Student: The target is a bacterial Peptidase S24/S26A/S26B/S26C domain-containing protein.

Target sequence: MSEGSCGNEPFALRVLGDSMSPEFEEGHIIIIDPDGRAVSGAYVLAQMNGEYIFRQLHIENDRYYLKPLNANYPTLEISGFSDIHGVIVQRAGRRRSERKHYD

Starting nanobody, numbered sequentially like the target: QLQLVESGGGLVQPGGSLRLSCEASGFTDNLYVIYWYRQAPGKQRELVAFIVGDGLTRYADSVKGRFTISRDNAKNTVYLQMNSLRPEDTAIYYCVTFTLTDSDIKEYWGKGTPVTVSS

Here is the predicted structure of the unmutated complex.
Amino acid sequence: MSEGSCGNEPFALRVLGDSMSPEFEEGHIIIIDPDGRAVSGAYVLAQMNGEYIFRQLHIENDRYYLKPLNANYPTLEISGFSDIHGVIVQRAGRRRSERKHYD
Amino acid sequence: QLQLVESGGGLVQPGGSLRLSCEASGFTDNLYVIYWYRQAPGKQRELVAFIVGDGLTRYADSVKGRFTISRDNAKNTVYLQMNSLRPEDTAIYYCVTFTLTDSDIKEYWGKGTPVTVSS
Repeated sequence: MSEGSCGNEPFALRVLGDSMSPEFEEGHIIIIDPDGRAVSGAYVLAQMNGEYIFRQLHIENDRYYLKPLNANYPTLEISGFSDIHGVIVQRAGRRRSERKHYD
Repeated sequence: QLQLVESGGGLVQPGGSLRLSCEASGFTDNLYVIYWYRQAPGKQRELVAFIVGDGLTRYADSVKGRFTISRDNAKNTVYLQMNSLRPEDTAIYYCVTFTLTDSDIKEYWGKGTPVTVSS
């Protein structure tokens, strides 16, 4: 991932954890577009303190925040767009009915 | 524990075909993502294609139209059909999966299967 995913190609991760529950449950697959347009409200993969974090981007007053959907996790502030590694563009689940596109 | 084993590599002439296999074990269901990556000598690893458990596929532009990724859930096996092979496809091919925890991405790599395309 770190060395093998440095290109512009979309990639997929299997989610383990509940920070983005209920929209993204453990076992869901998320498809990330490194070239996706990160706008406020988009779901993003960001890199923070050498770790990857999956959150909803919130932009307010030219400040950038990573918000969890699960209230048990904190909202974090990031430096800006440069911390965003990609935008989640699809979800896949156990059934094809769980597929969802994110614009 | 997750394990990925590649097979099917070899020597082939330009314009030829090969089919690579990736046997996956240790998954608790058939919902997983398998990538094929490749690395030529002295080059960085690059994405070739991936397939998600429900059949969704993606391809790198350099192989689109020539390579096809598919899966057989009954055998827990993912295939990479490589047609119209070119010398620049020469590389070690790896099957790979990734998982995302709340704090890290875990990577699971096979040992690789070498492919040489040479006249």

Tutor: All structures and binding changes here are computational predictions, not observations.

Student: Could V33P and T99V boost the binder's affinity?

Tutor: Yes, they likely do. The starting binder has no reliably modelled pose. Now P33 in CDR1 rests against target A12, L13 and R14, and V99 in CDR3 against target L16. Nonpolar side chains plausibly suit this patch, though neither earns the credit alone. This design becomes the template for further changes.

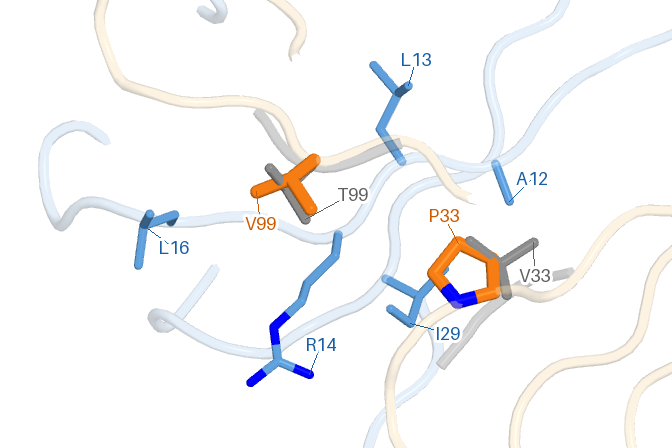
V33P and T99V near target A12, L13, R14 and L16, with old side chains gray, new ones orange and target residues blue. Throughout, dashed lines are the polar contacts of just the one model drawn; some don't hold up in repeat predictions, and the text doesn't count them.

Student: Is D102S harmful or helpful?

Tutor: Harmful, the predictions suggest. In CDR3, D102 hydrogen-bonds to target S19, despite the like charge of target D18 nearby. With serine the pose becomes uncertain, so that bond may matter more than the repulsion. D102 stays.

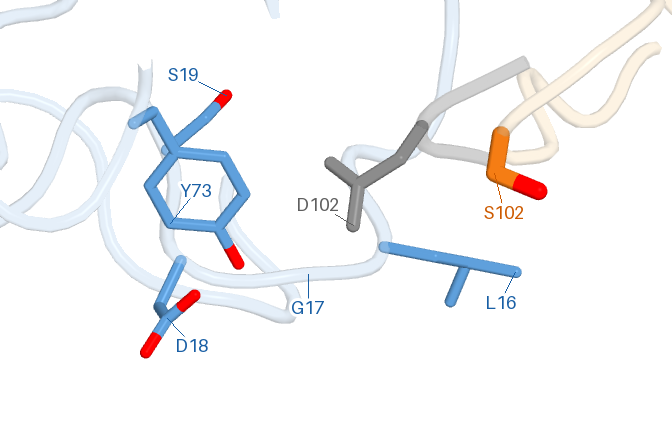
D102S beside target D18, S19 and Y73.

Student: How does G53P affect the thermodynamic favourability of binding?

Tutor: It is predicted to go up. Glycine makes no lasting contact from CDR2, whereas proline meets target I29 and may stiffen the loop. Binder L31 and V99 also gain contacts with target R14, although binder F50 leaves target I31. P53 joins the template.

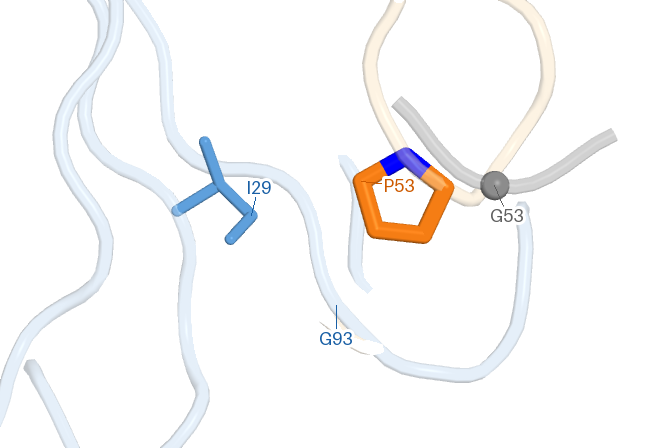
G53P beside target I29 and G93.

Student: Is S103G likely to reinforce the interaction?

Tutor: No, it likely undermines it. This CDR3 serine only grazes target E51 and Y52. Glycine forms a backbone hydrogen bond with that tyrosine, but binder V99 loses target R14. Extra flexibility may outweigh the bond. S103 stays.

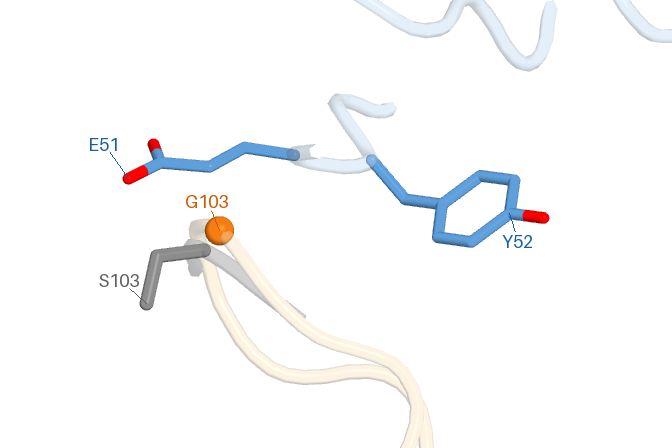
S103G beside target E51 and Y52.

Student: What consequence does F98M have?

Tutor: Predicted binding becomes stronger. Both CDR3 residues touch target M1 and L13 and pair backbones with target R14, so the contacts don't explain the gain. Perhaps a flexible chain fits more easily than a ring. The template takes M98.

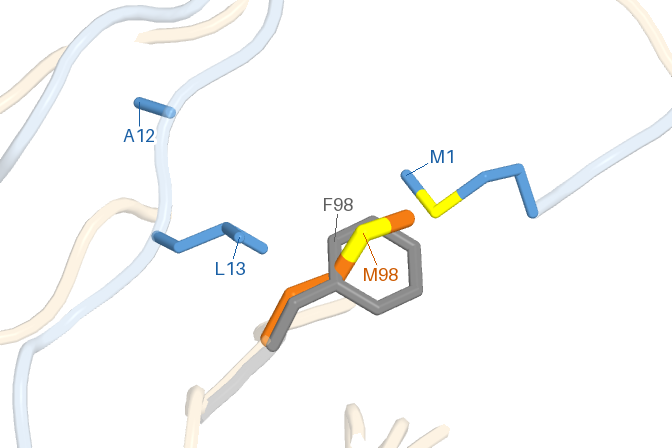
F98M beside target M1, A12 and L13.

Student: Does this new template bind better with S103G?

Tutor: No, it is modelled as worse. Glycine again bonds to the backbone of target Y52, and binder D102 no longer sits close to target D18. Both look favourable, leaving loop flexibility as a possible cost. Serine remains.

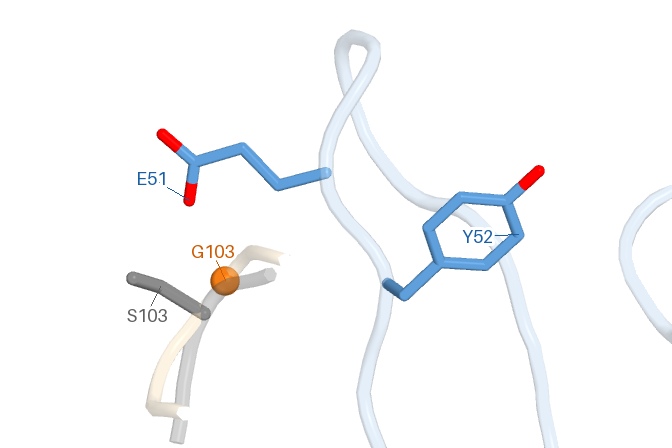
S103G in the M98 template, beside target E51 and Y52.

Student: Could D104K with I105F boost affinity?

Tutor: No, they likely reduce it greatly. In CDR3, D104 only brushes target Y52, while K104 forms a salt bridge with target E51. F105 keeps isoleucine's contacts with target L13 and Y52 but loses M1. Neighbouring loop residues gain contacts, yet binder D54 and V99 part from target R96 and R14, respectively. This round cannot separate the changes, and both are dropped.

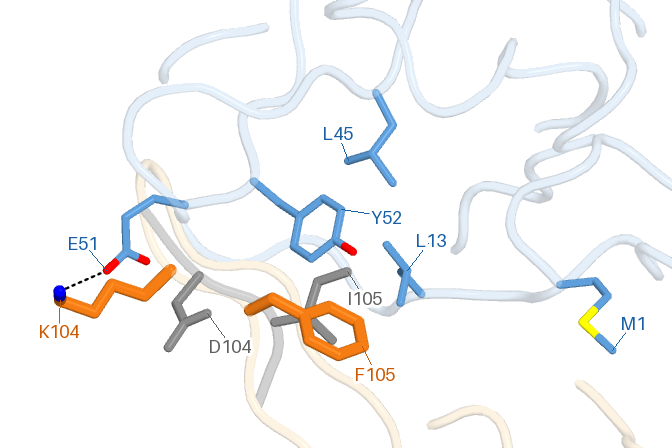
D104K and I105F near target M1, L13, E51 and Y52.

Student: Does V99M help or harm?

Tutor: It is predicted to harm. Methionine touches target R14 and L16 just as valine does. Compact, branched valine may better support an extended backbone along this target strand, and it stays.

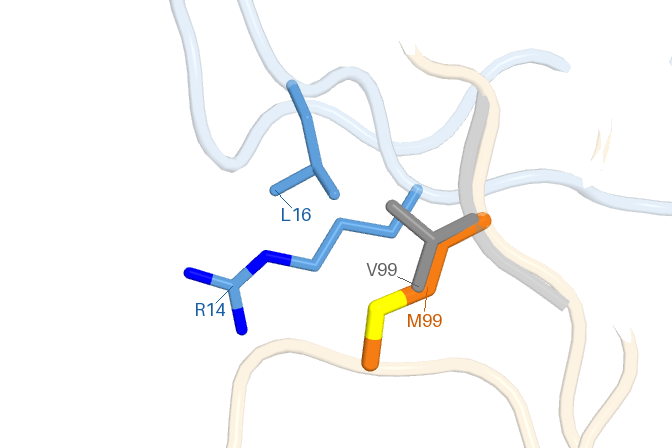
V99M beside target R14 and L16.

Student: What happens to the favourability of binding with R58H?

Tutor: It rises in the model. Histidine keeps arginine's contact from CDR2 to target P10 and adds a hydrogen bond to target E9, while binder S103 settles against target E51. The shorter side chain may place its donor better for E9's carboxylate. H58 is carried forward.

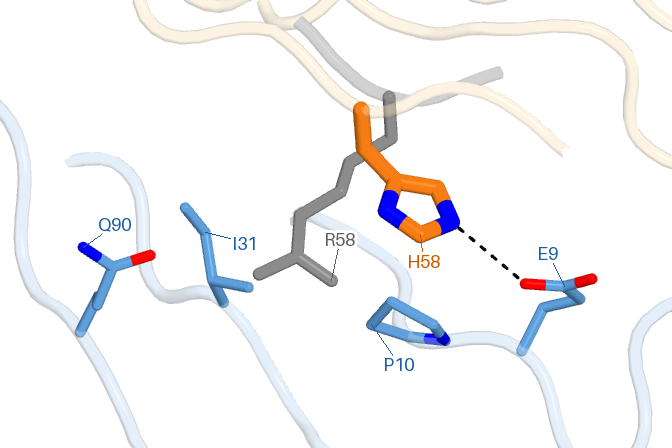
R58H beside target E9 and P10.

Student: Are D29G and F50Y likely to reinforce the interaction?

Tutor: No, it is likely undermined. Glycine removes a CDR1 salt bridge to target R14. In CDR2, tyrosine keeps phenylalanine's contacts with target F11 and A12 and adds P10. Binder D102 gains hydrogen bonds, but some packing elsewhere disappears. The lost bridge is a plausible cause, though not isolated. Neither change is kept.

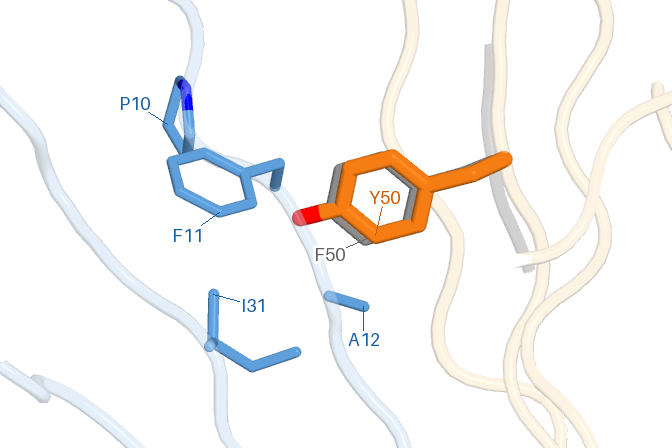
F50Y beside target P10, F11 and A12.

Student: What does D104E do to binding?

Tutor: Essentially nothing, by prediction. Either acid only skims target Y52. Binder S103 gains a backbone hydrogen bond with that tyrosine without evident benefit, so the template stands.

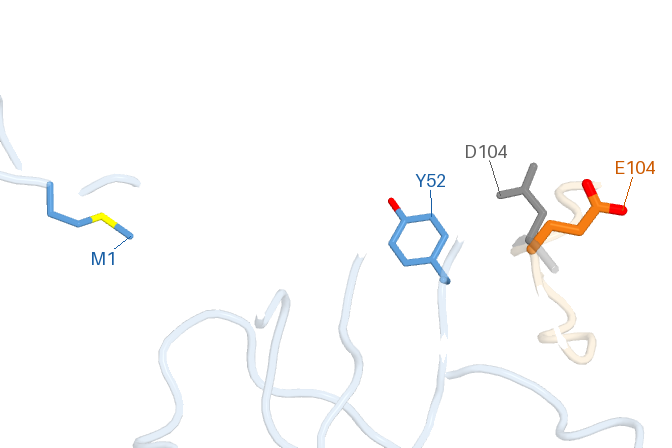
D104E near target M1 and Y52.

Student: Does the nanobody bind better with E107Y?

Tutor: No, it is expected to bind worse. Neither residue at this CDR3 position touches the target consistently, so the contacts offer no explanation. E107 stays.

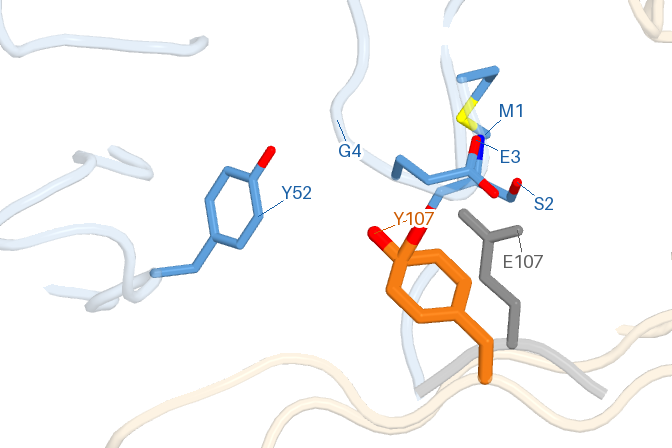
E107Y with target M1 through G4 and Y52.

Student: Could L31D raise affinity?

Tutor: No, it likely lowers it. In CDR1, leucine lies against target G27 and R94, with a backbone hydrogen bond to target R14. Aspartate keeps that bond and adds a salt bridge to R94, but loses G27, while binder V99 leaves R14. Nonpolar packing may be worth more here than an ion pair. L31 remains.

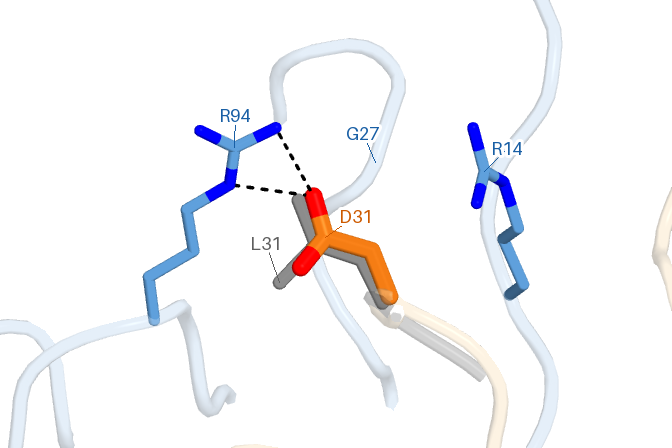
L31D beside target R14, G27 and R94.

Student: Is M98K harmful or helpful?

Tutor: Helpful, according to the model. Like methionine, lysine lies against target L13, presumably using its hydrocarbon stem, and pairs backbones with target R14. Binder S103 gains its backbone bond with target Y52, but that brought no gain in the D104E round, so the cause is unclear. K98 enters the template.

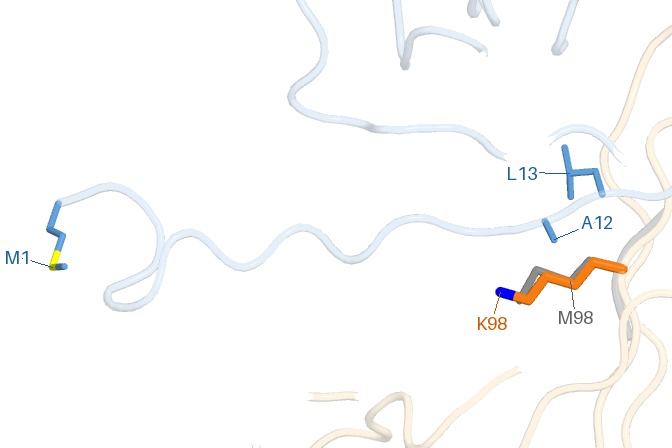
M98K beside target M1, A12 and L13.

Student: How do L31N and V52I affect the favourability of binding?

Tutor: It is computed to stay about level. Asparagine trades packing against target G27 for a hydrogen bond to its backbone and reaches target I29. In CDR2, isoleucine adds target I31 to valine's contact with I29. Binder D54 and L56 lose packing with target R96 and R99, respectively, perhaps cancelling the gains. The template is unchanged.

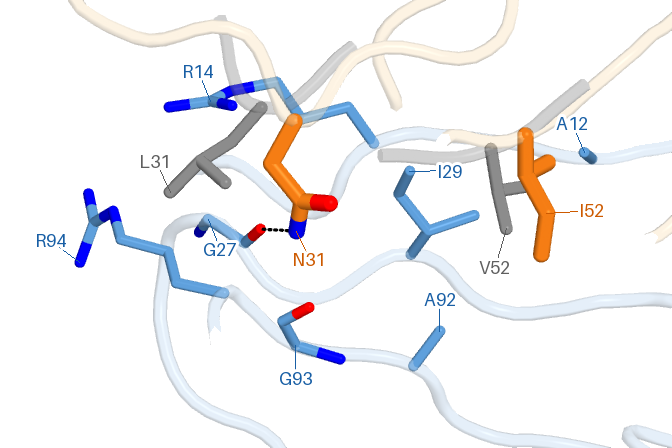
L31N and V52I near target R14, G27, I29 and R94.

Student: Is L31N with T101S likely to reinforce the interaction?

Tutor: No, the pair likely weakens it. Here asparagine loses target G27 without a replacement bond, and binder D54 leaves target R96. In CDR3, threonine and serine alike hardly reach target L16. Either change could be responsible, and both are discarded.

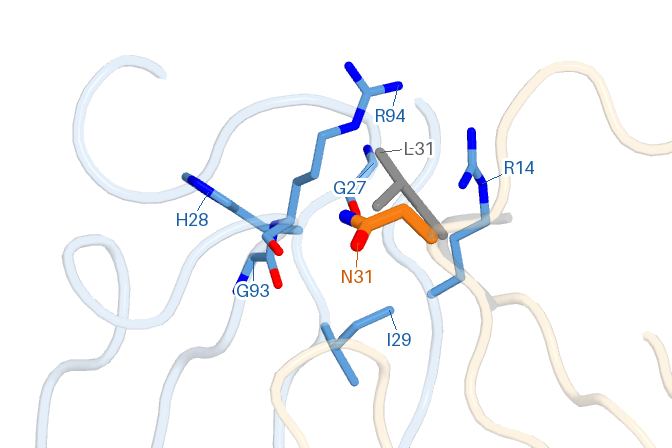
L31N beside target R14, G27 and R94.

Student: What consequence does Y35W have?

Tutor: Modelled binding becomes weaker. Both CDR1 rings sit against target F11 and A12 and hydrogen-bond to A12's backbone. The contacts don't distinguish them, though tryptophan may be too bulky. Y35 stays.

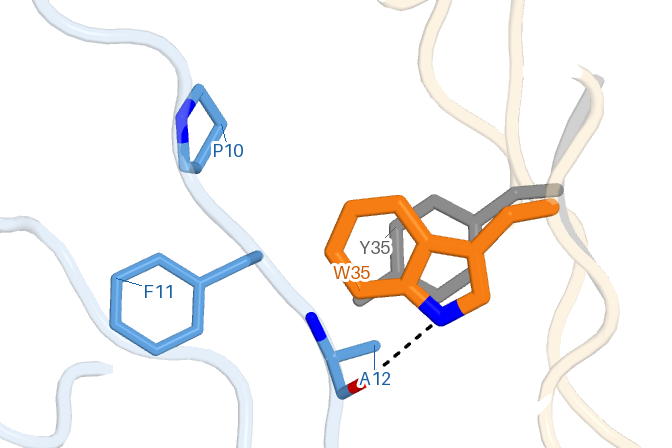
Y35W beside target P10, F11 and A12.

Student: Which design is best overall?

Tutor: The template carrying V33P, G53P, R58H, F98K and T99V. It is predicted to bind far better than the start, with a confidently modelled interface.

Its sequence: QLQLVESGGGLVQPGGSLRLSCEASGFTDNLYPIYWYRQAPGKQRELVAFIVPDGLTHYADSVKGRFTISRDNAKNTVYLQMNSLRPEDTAIYYCVTKVLTDSDIKEYWGKGTPVTVSS

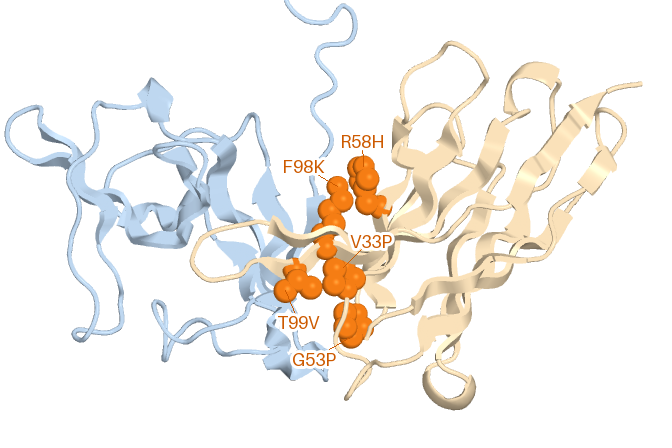
The final complex, with the target pale blue, the binder pale orange and side chains that differ from the start as orange spheres.

Student: What does this target want from a binder?

Tutor: The predictions favor covering the target stretch from F11 to L16. Binder P33, Y35, F50 and V99 supply compact nonpolar or aromatic side chains, while binder K98 and L100 bond to its backbone. At 98, lysine is preferred to methionine, and methionine to phenylalanine.

Around that core, the favored binder sets V52 and P53 against target I29, L31 against target G27 and R94, and I105 against target L13 and Y52. Its acids D29 and D54 pair with target R14 and R99, respectively, and its H58 hydrogen-bonds to target E9.

The predictions disfavor the bulkier W35 and M99 in the binder, along with D31, S102, G103, Y107 and especially K104 combined with F105. A new salt bridge or hydrogen bond does not guarantee better computed binding, particularly when existing packing is lost.